Mutating a nanobody against a CoA-binding domain-containing protein

The target is a CoA-binding domain-containing protein, or possibly one domain of it, and the site is a patch of its surface loops.

Target sequence: MYMNDIDNNSDDELKRIYSLKNIAVVGMSPTEGKPSNYVPKYLIERGYNIIPVNPIYEEILGNKSYPKVSDIPYHVDIVDIFRKSEDVLPVVQDAILKNGIKVIWMQLGIHNKEAKEIAEKKDIGVIYNRCILKEHQRLF

Starting nanobody (VHH): QLQLVESGGGLVQAGGSMRLSCAASGSISGDVMGWHRQAPGKQRELVAAIIDDYTEIDDSVKGRFTISRDNTKNTVYLQMNSLKVEDTAVYYCARLIRGYKPRRYWGQGTQVTVSS

Co-folded model of the target and the binder:
Amino acid sequence: MYMNDIDNNSDDELKRIYSLKNIAVVGMSPTEGKPSNYVPKYLIERGYNIIPVNPIYEEILGNKSYPKVSDIPYHVDIVDIFRKSEDVLPVVQDAILKNGIKVIWMQLGIHNKEAKEIAEKKDIGVIYNRCILKEHQRLF
Amino acid sequence: QLQLVESGGGLVQAGGSMRLSCAASGSISGDVMGWHRQAPGKQRELVAAIIDDYTEIDDSVKGRFTISRDNTKNTVYLQMNSLKVEDTAVYYCARLIRGYKPRRYWGQGTQVTVSS
Repeated sequence: MYMNDIDNNSDDELKRIYSLKNIAVVGMSPTEGKPSNYVPKYLIERGYNIIPVNPIYEEILGNKSYPKVSDIPYHVDIVDIFRKSEDVLPVVQDAILKNGIKVIWMQLGIHNKEAKEIAEKKDIGVIYNRCILKEHQRLF
Repeated sequence: QLQLVESGGGLVQAGGSMRLSCAASGSISGDVMGWHRQAPGKQRELVAAIIDDYTEIDDSVKGRFTISRDNTKNTVYLQMNSLKVEDTAVYYCARLIRGYKPRRYWGQGTQVTVSS
């Protein structure tokens, strides 16, 4: 809904979101060719601070990987999610334990209504079924 | 001494099923356990991994392979269904001990050959 009604005001909101630099990428992968690899790689190249979140790797693209968002000892602005829609809820339930999260971003093909609702009750913005890379390319 | 012993490999016809086992010395609770495979002339690639209740499965085998564990036996399993000739490889069990100084251990490997 939110992303399907894009206009000048929606683009202004997206531009404000892209001014936030600390992005936790849940489901980030070291495997070249996957969106969960080349999307965060694009953001690194544009000066974003990317924090991998994937419990099976100790690091990805030279950055320490954390098992969960709540394990990250630094401030996080955006949680960018590359998990199946049915697996999103526990990710968001964990993420909202951190103070200061501004946006939950569910990538292309990913939507979870319950996760969206709990995030919105905490006044966290939700973007779903959109590619953070493609929106960045369109606006910058 | 940390050891990983794979078993269950062998020859199977395409469309068939096979279960690999990896027995670890000592408790695997809290460790990342996984299966990698290496086909002739290719690099070793991750097939599946598990830590506690969290699993990841490579897209190439999703829906066909399942990883599981039994902490009472310190054993991890790879259930392989609907096998294809391209699944032919040496399958390696891997153990990653996370922490301040992470350590990774490999088994000796078990051959899986899928015939048409």

The site takes in the target's Asn54 to Glu58 and Lys64 to Pro67, along with Lys34 and Arg83. Numbering is sequential along each chain and follows no antibody scheme. All structures here are modelled, and every verdict on binding is a prediction from the modelled interface, with nothing measured. Each mutation is made in the nanobody, on the current lead, which at first is the starting design.

Tryptophan in place of Arg98, in CDR3, scores above the starting design. The arginine hydrogen-bonds to the target backbone at Pro55, Tyr57 and Ser65 and rests against Pro67. Tryptophan keeps only the Pro55 bond but lies across Pro55, Tyr57, Glu58, Ser65 and Pro67, which suggests that a broad ring suits this surface. Elsewhere, the binder's Arg104 gains a hydrogen bond to the backbone of target Ile56, while its Tyr54 loses a hydrogen bond to target Arg83 and its Asp58 a salt bridge to target Lys34. This mutant becomes the current lead.

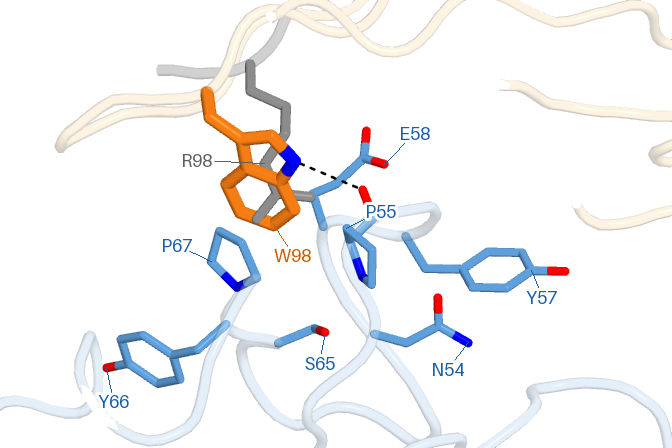
Tryptophan (orange) in place of Arg98 (gray), with target Asn54, Pro55, Tyr57, Glu58 and Ser65 to Pro67 in blue. Only one of the repeated predictions is pictured each time, with dashes for its possible hydrogen bonds; some don't hold up in repeat predictions, and the text doesn't count them.

With lysine in place of Ala49, in CDR2, the nanobody is predicted to bind far worse. Alanine sits against the target's Ile56, whereas the mutant cannot be placed on the target reliably. There is probably too little room here for a long side chain, and Ala49 stays.

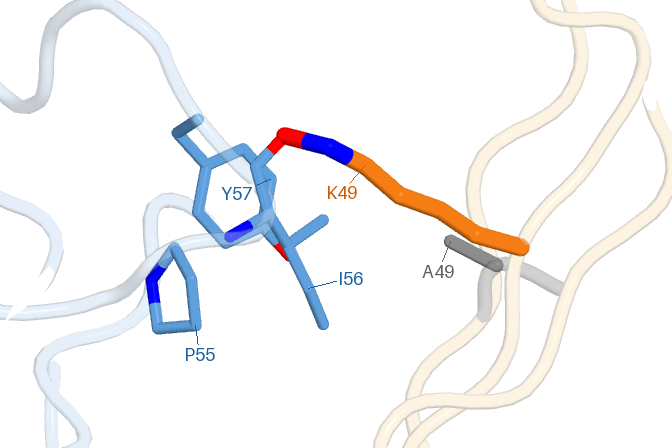
Lysine in place of Ala49, with target Pro55, Ile56 and Tyr57.

The predicted effect of lysine in place of Tyr100, in CDR3, is positive. The tyrosine's backbone hydrogen-bonds to the target's Lys64, which the new lysine only grazes, so the contacts do not explain the gain. The mutation joins Trp98 in the current lead.

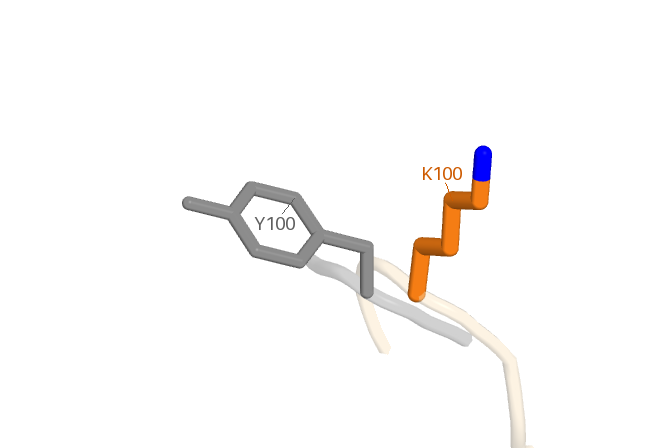
Lysine in place of Tyr100, with no target residue near enough to draw.

Alanine in place of Val32, in CDR1, scores above the current lead and is also carried forward. Both side chains make nonpolar contact with the target's Ile56. A lone methyl group may let that branched residue settle more comfortably against the nanobody.

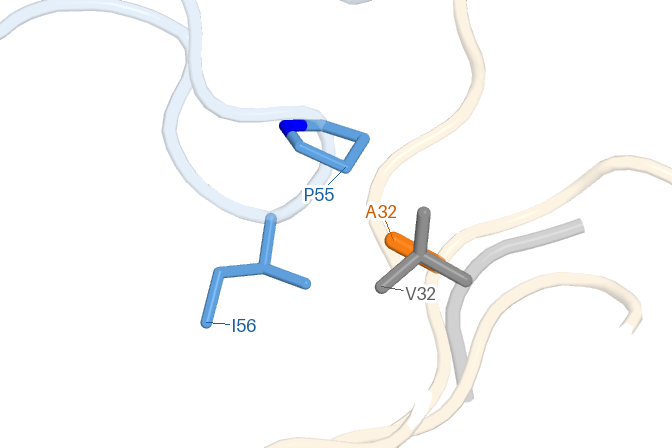
Alanine in place of Val32, with target Pro55 and Ile56.

Methionine in place of Arg104, in CDR3, scores far below the current lead. Arginine lies along the target's Glu58, forms a salt bridge with it and hydrogen-bonds to the backbone of Ile56. Methionine, uncharged and unable to donate that bond, makes no lasting contact, and the binder's Trp98 and Pro102 also come away from Glu58. Arg104 seems to hold this part of the loop against the target, and it is retained.

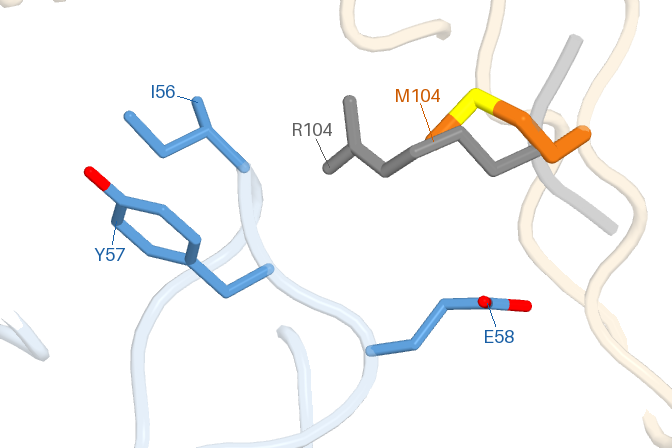
Methionine in place of Arg104, with target Ile56, Tyr57 and Glu58.

The mutant with arginine in place of Tyr54, in CDR2, is predicted to bind worse. Like tyrosine, arginine leans on the target's Pro55 and Arg83, and it adds a hydrogen bond to the target's Asn54. It also brings a positive charge close to Arg83, and the repulsion may outweigh the new bond. The current lead is unchanged.

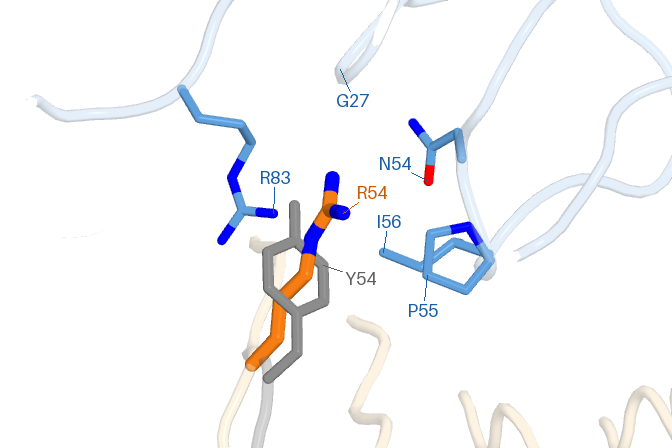
Arginine in place of Tyr54, with target Gly27, Asn54, Pro55, Ile56 and Arg83.

For lysine in place of Tyr54, the predicted effect is strongly negative. Lysine forms a salt bridge with the target's Asp87 but gives up the tyrosine's contacts with Pro55 and Arg83, and the binder's Trp98 loses touch with target Glu58. An exposed ion pair appears to be a poor exchange for that packing, and tyrosine stays.

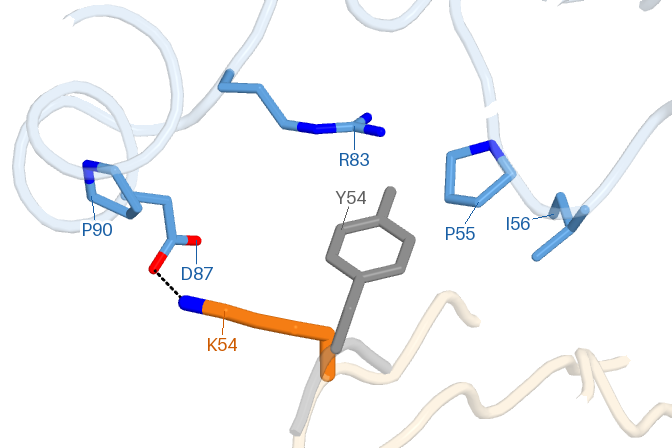
Lysine in place of Tyr54, with target Pro55, Ile56, Arg83, Asp87 and Pro90.

Leucine in place of Ala32 is predicted to bind much worse. It reaches the target's Pro55 as well as Ile56, but the binder's Leu96 parts from target Ile56 and Tyr57, and Trp98 from target Tyr66. Bulk here probably props the surfaces apart, which would also explain why alanine scores above valine. Ala32 is kept.

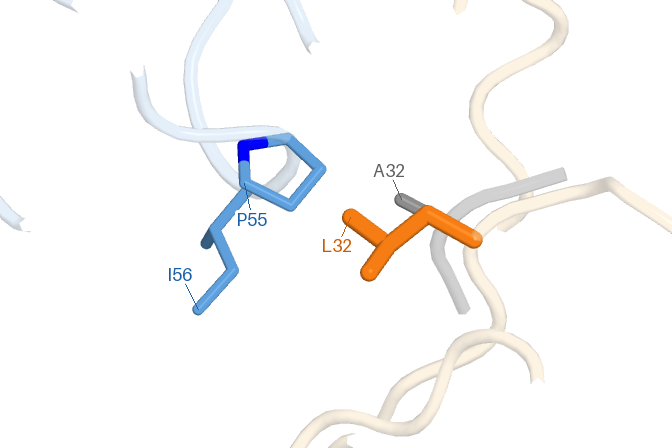
Leucine in place of Ala32, with target Pro55 and Ile56.

Glycine in place of the binder's Asp58, in CDR2, scores about level with the current lead. By now the aspartate only brushes the target's Lys34, and glycine has no consistent contact, so there seems little to lose. The mutation is not adopted.

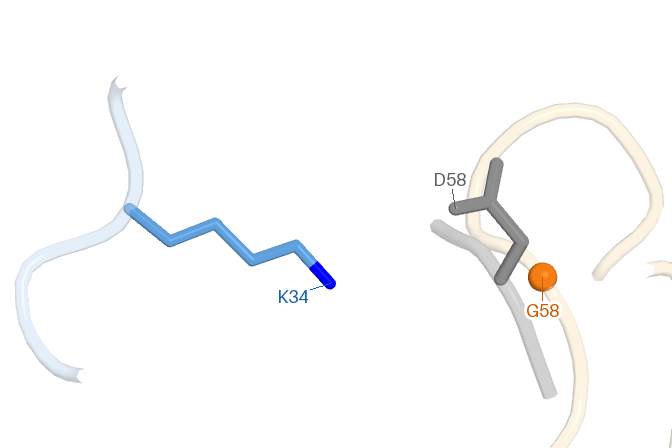
Glycine in place of Asp58, with target Lys34.

Valine in place of Leu96, in CDR3, has a large negative predicted effect. Leucine spans the target's Ile56, Tyr57 and Glu58, while the mutant's position on the target is uncertain. Valine is also nonpolar but is shorter and branches nearer the backbone, so it may lack the reach. Leu96 remains.

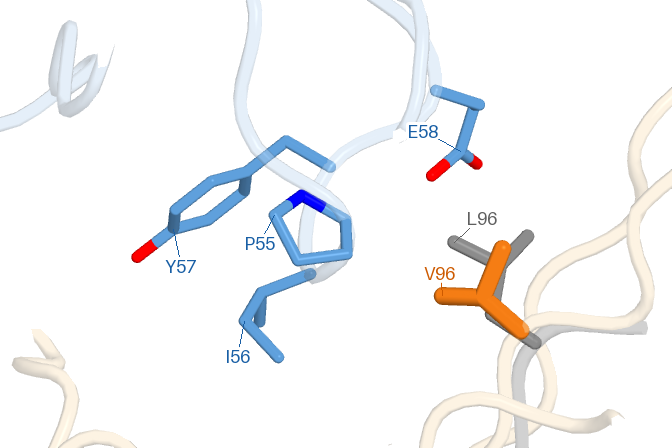
Valine in place of Leu96, with target Pro55 to Glu58.

With asparagine in place of Trp98, the mutant scores far below the current lead and is dropped. Tryptophan here covers the target's Pro55, Tyr57, Glu58 and Ser65 to Pro67. The mutant yields no trustworthy complex, presumably because a small amide cannot bridge both stretches of loop.

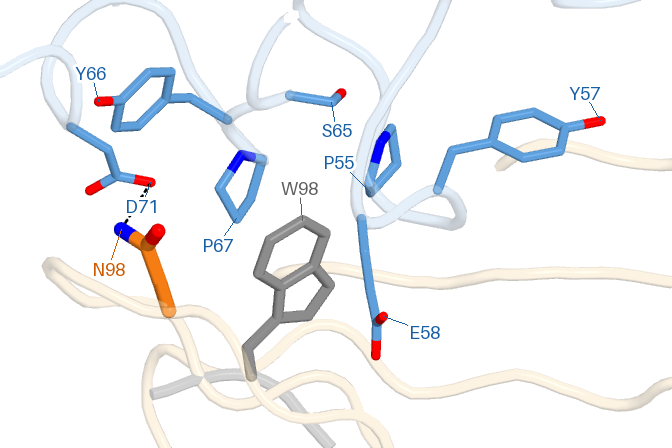
Asparagine in place of Trp98, with target Pro55, Tyr57, Glu58, Ser65 to Pro67 and Asp71.

The predicted effect of glutamate in place of Lys100 is roughly neutral. Either residue makes only glancing contact with the target's Lys64. Since reversing the charge matters so little, the earlier gain may owe more to removing tyrosine than to adding a positive charge. The current lead keeps lysine.

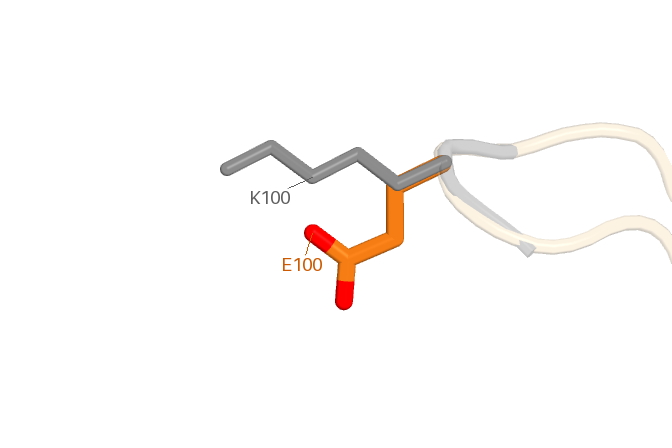
Glutamate in place of Lys100, with no target residue close enough to show.

Tyrosine in place of the binder's Ile57, in CDR2, is predicted to bind about as well as the current lead. Neither side chain engages the target steadily, which probably explains the tolerance. Isoleucine stays.

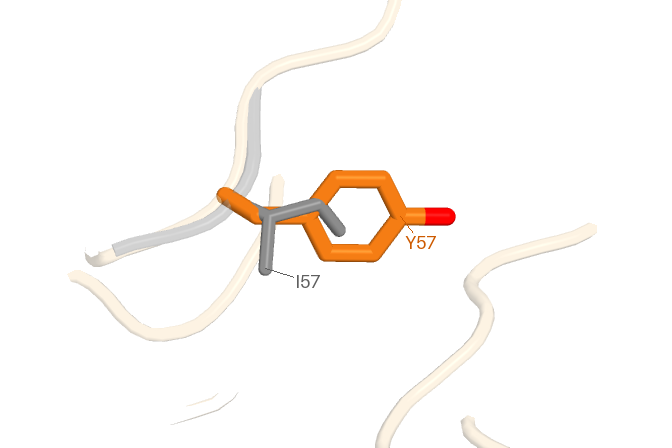
Tyrosine in place of Ile57, with no target residue within drawing range.

Methionine in place of Leu96 scores far below the current lead and is set aside. It keeps the leucine's contact with target Glu58 but misses Ile56 and Tyr57. The binder's Ala32 now meets target Pro55, while its Tyr54 leaves that proline and its Arg104 no longer lies along Glu58. Taken with valine, this suggests that the position needs leucine's shape as well as its nonpolar character.

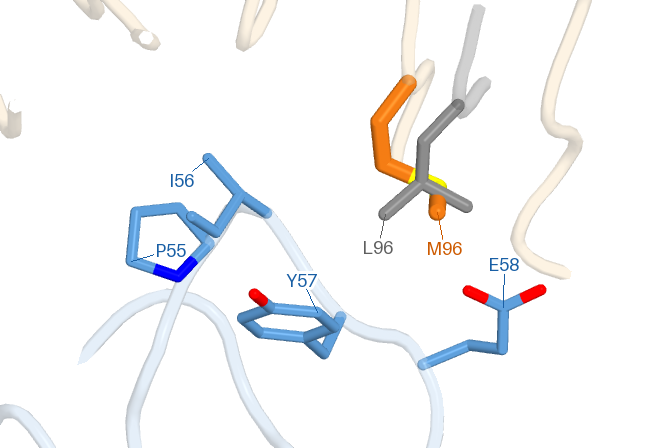
Methionine in place of Leu96, with target Pro55 to Glu58.

With tyrosine in place of Trp98, the nanobody is predicted to bind far worse. No dependable arrangement emerges for this mutant. Tyrosine is aromatic, but its single ring probably cannot reproduce both the tryptophan's coverage and its hydrogen bond to the backbone of target Pro55. Trp98 is retained.

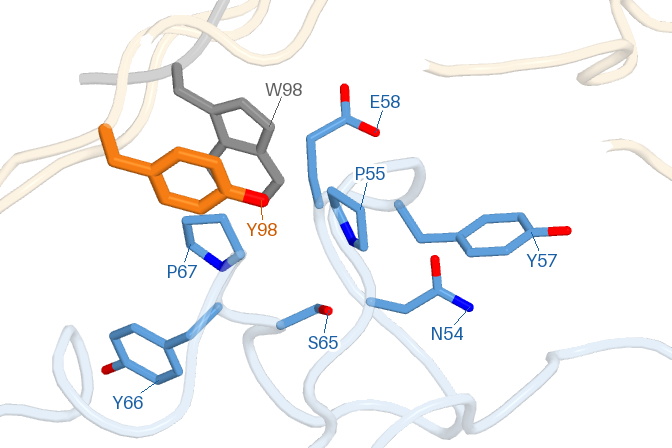
Tyrosine in place of Trp98, with target Asn54, Pro55, Tyr57, Glu58 and Ser65 to Pro67.

Asparagine in place of Tyr54 has a strongly negative predicted effect and is not kept. The modelled complex is too uncertain to read contacts from, but a short polar side chain is unlikely to span the target's Pro55 and Arg83 as the ring does.

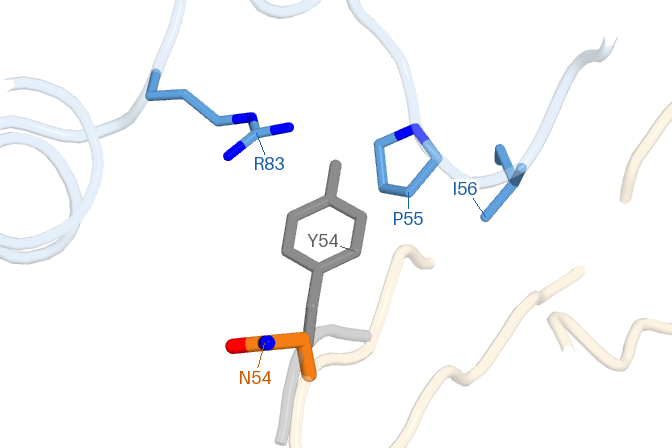
Asparagine in place of Tyr54, laid onto the current lead's pose, with target Pro55, Ile56 and Arg83.

Isoleucine in place of Ala49 scores far below the current lead. Alanine touches the target's Ile56, whereas the mutant has no well-defined placement. With a nonpolar and a charged replacement both faring badly, size is the likelier problem, and alanine stays.

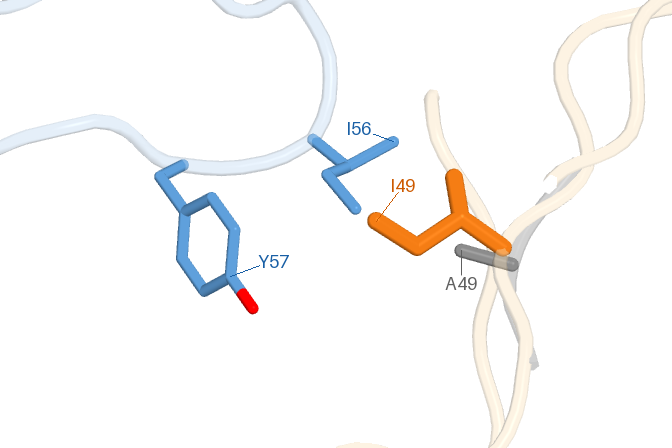
Isoleucine in place of Ala49, overlaid on the current lead's pose, with target Ile56 and Tyr57.

The mutant with serine in place of Tyr54 is predicted to bind much worse and is discarded. It gives no reliable complex. Serine keeps a hydroxyl but lacks the ring that rests on the target's Pro55 and Arg83, which again points to packing as the tyrosine's contribution.

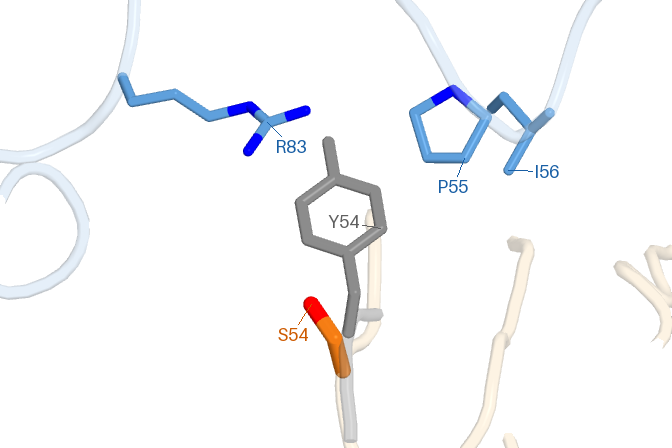
Serine in place of Tyr54, laid onto the current lead's pose, with target Pro55, Ile56 and Arg83.

The best design overall carries alanine in place of Val32, tryptophan in place of Arg98 and lysine in place of Tyr100. It scores far above the starting design, and its interface is predicted with moderate confidence.

Final sequence: QLQLVESGGGLVQAGGSMRLSCAASGSISGDAMGWHRQAPGKQRELVAAIIDDYTEIDDSVKGRFTISRDNTKNTVYLQMNSLKVEDTAVYYCARLIWGKKPRRYWGQGTQVTVSS

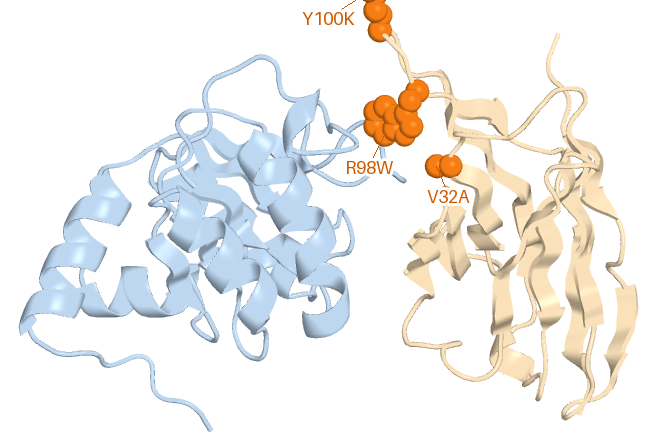
The whole final complex, with the target pale blue, the nanobody pale orange and the side chains that differ from the start as orange spheres.

The predictions favor a binder that fits closely around the target's Pro55 to Glu58 and extends onto Ser65 to Pro67. In CDR3, that means tryptophan at 98 for broad coverage and a hydrogen bond to the target backbone, leucine at 96 to fit against target Ile56, Tyr57 and Glu58, and arginine at 104 to pair with Glu58 and bond to the Ile56 backbone. They favor small alanines at binder positions 32 and 49, beside target Ile56, and a tyrosine ring at 54, across target Pro55 and Arg83. The binder's Ile51, Glu56 and Pro102 also make contact but are untested.

Binder positions 57 and 58 tolerate the mutations tried, and 100 accepts either charge, with lysine preferred to tyrosine. The predictions argue against adding bulk at 32 or 49, reshaping Leu96, shrinking Trp98, removing the charge and hydrogen bonding of Arg104, or exchanging Tyr54 for a short polar or positively charged side chain.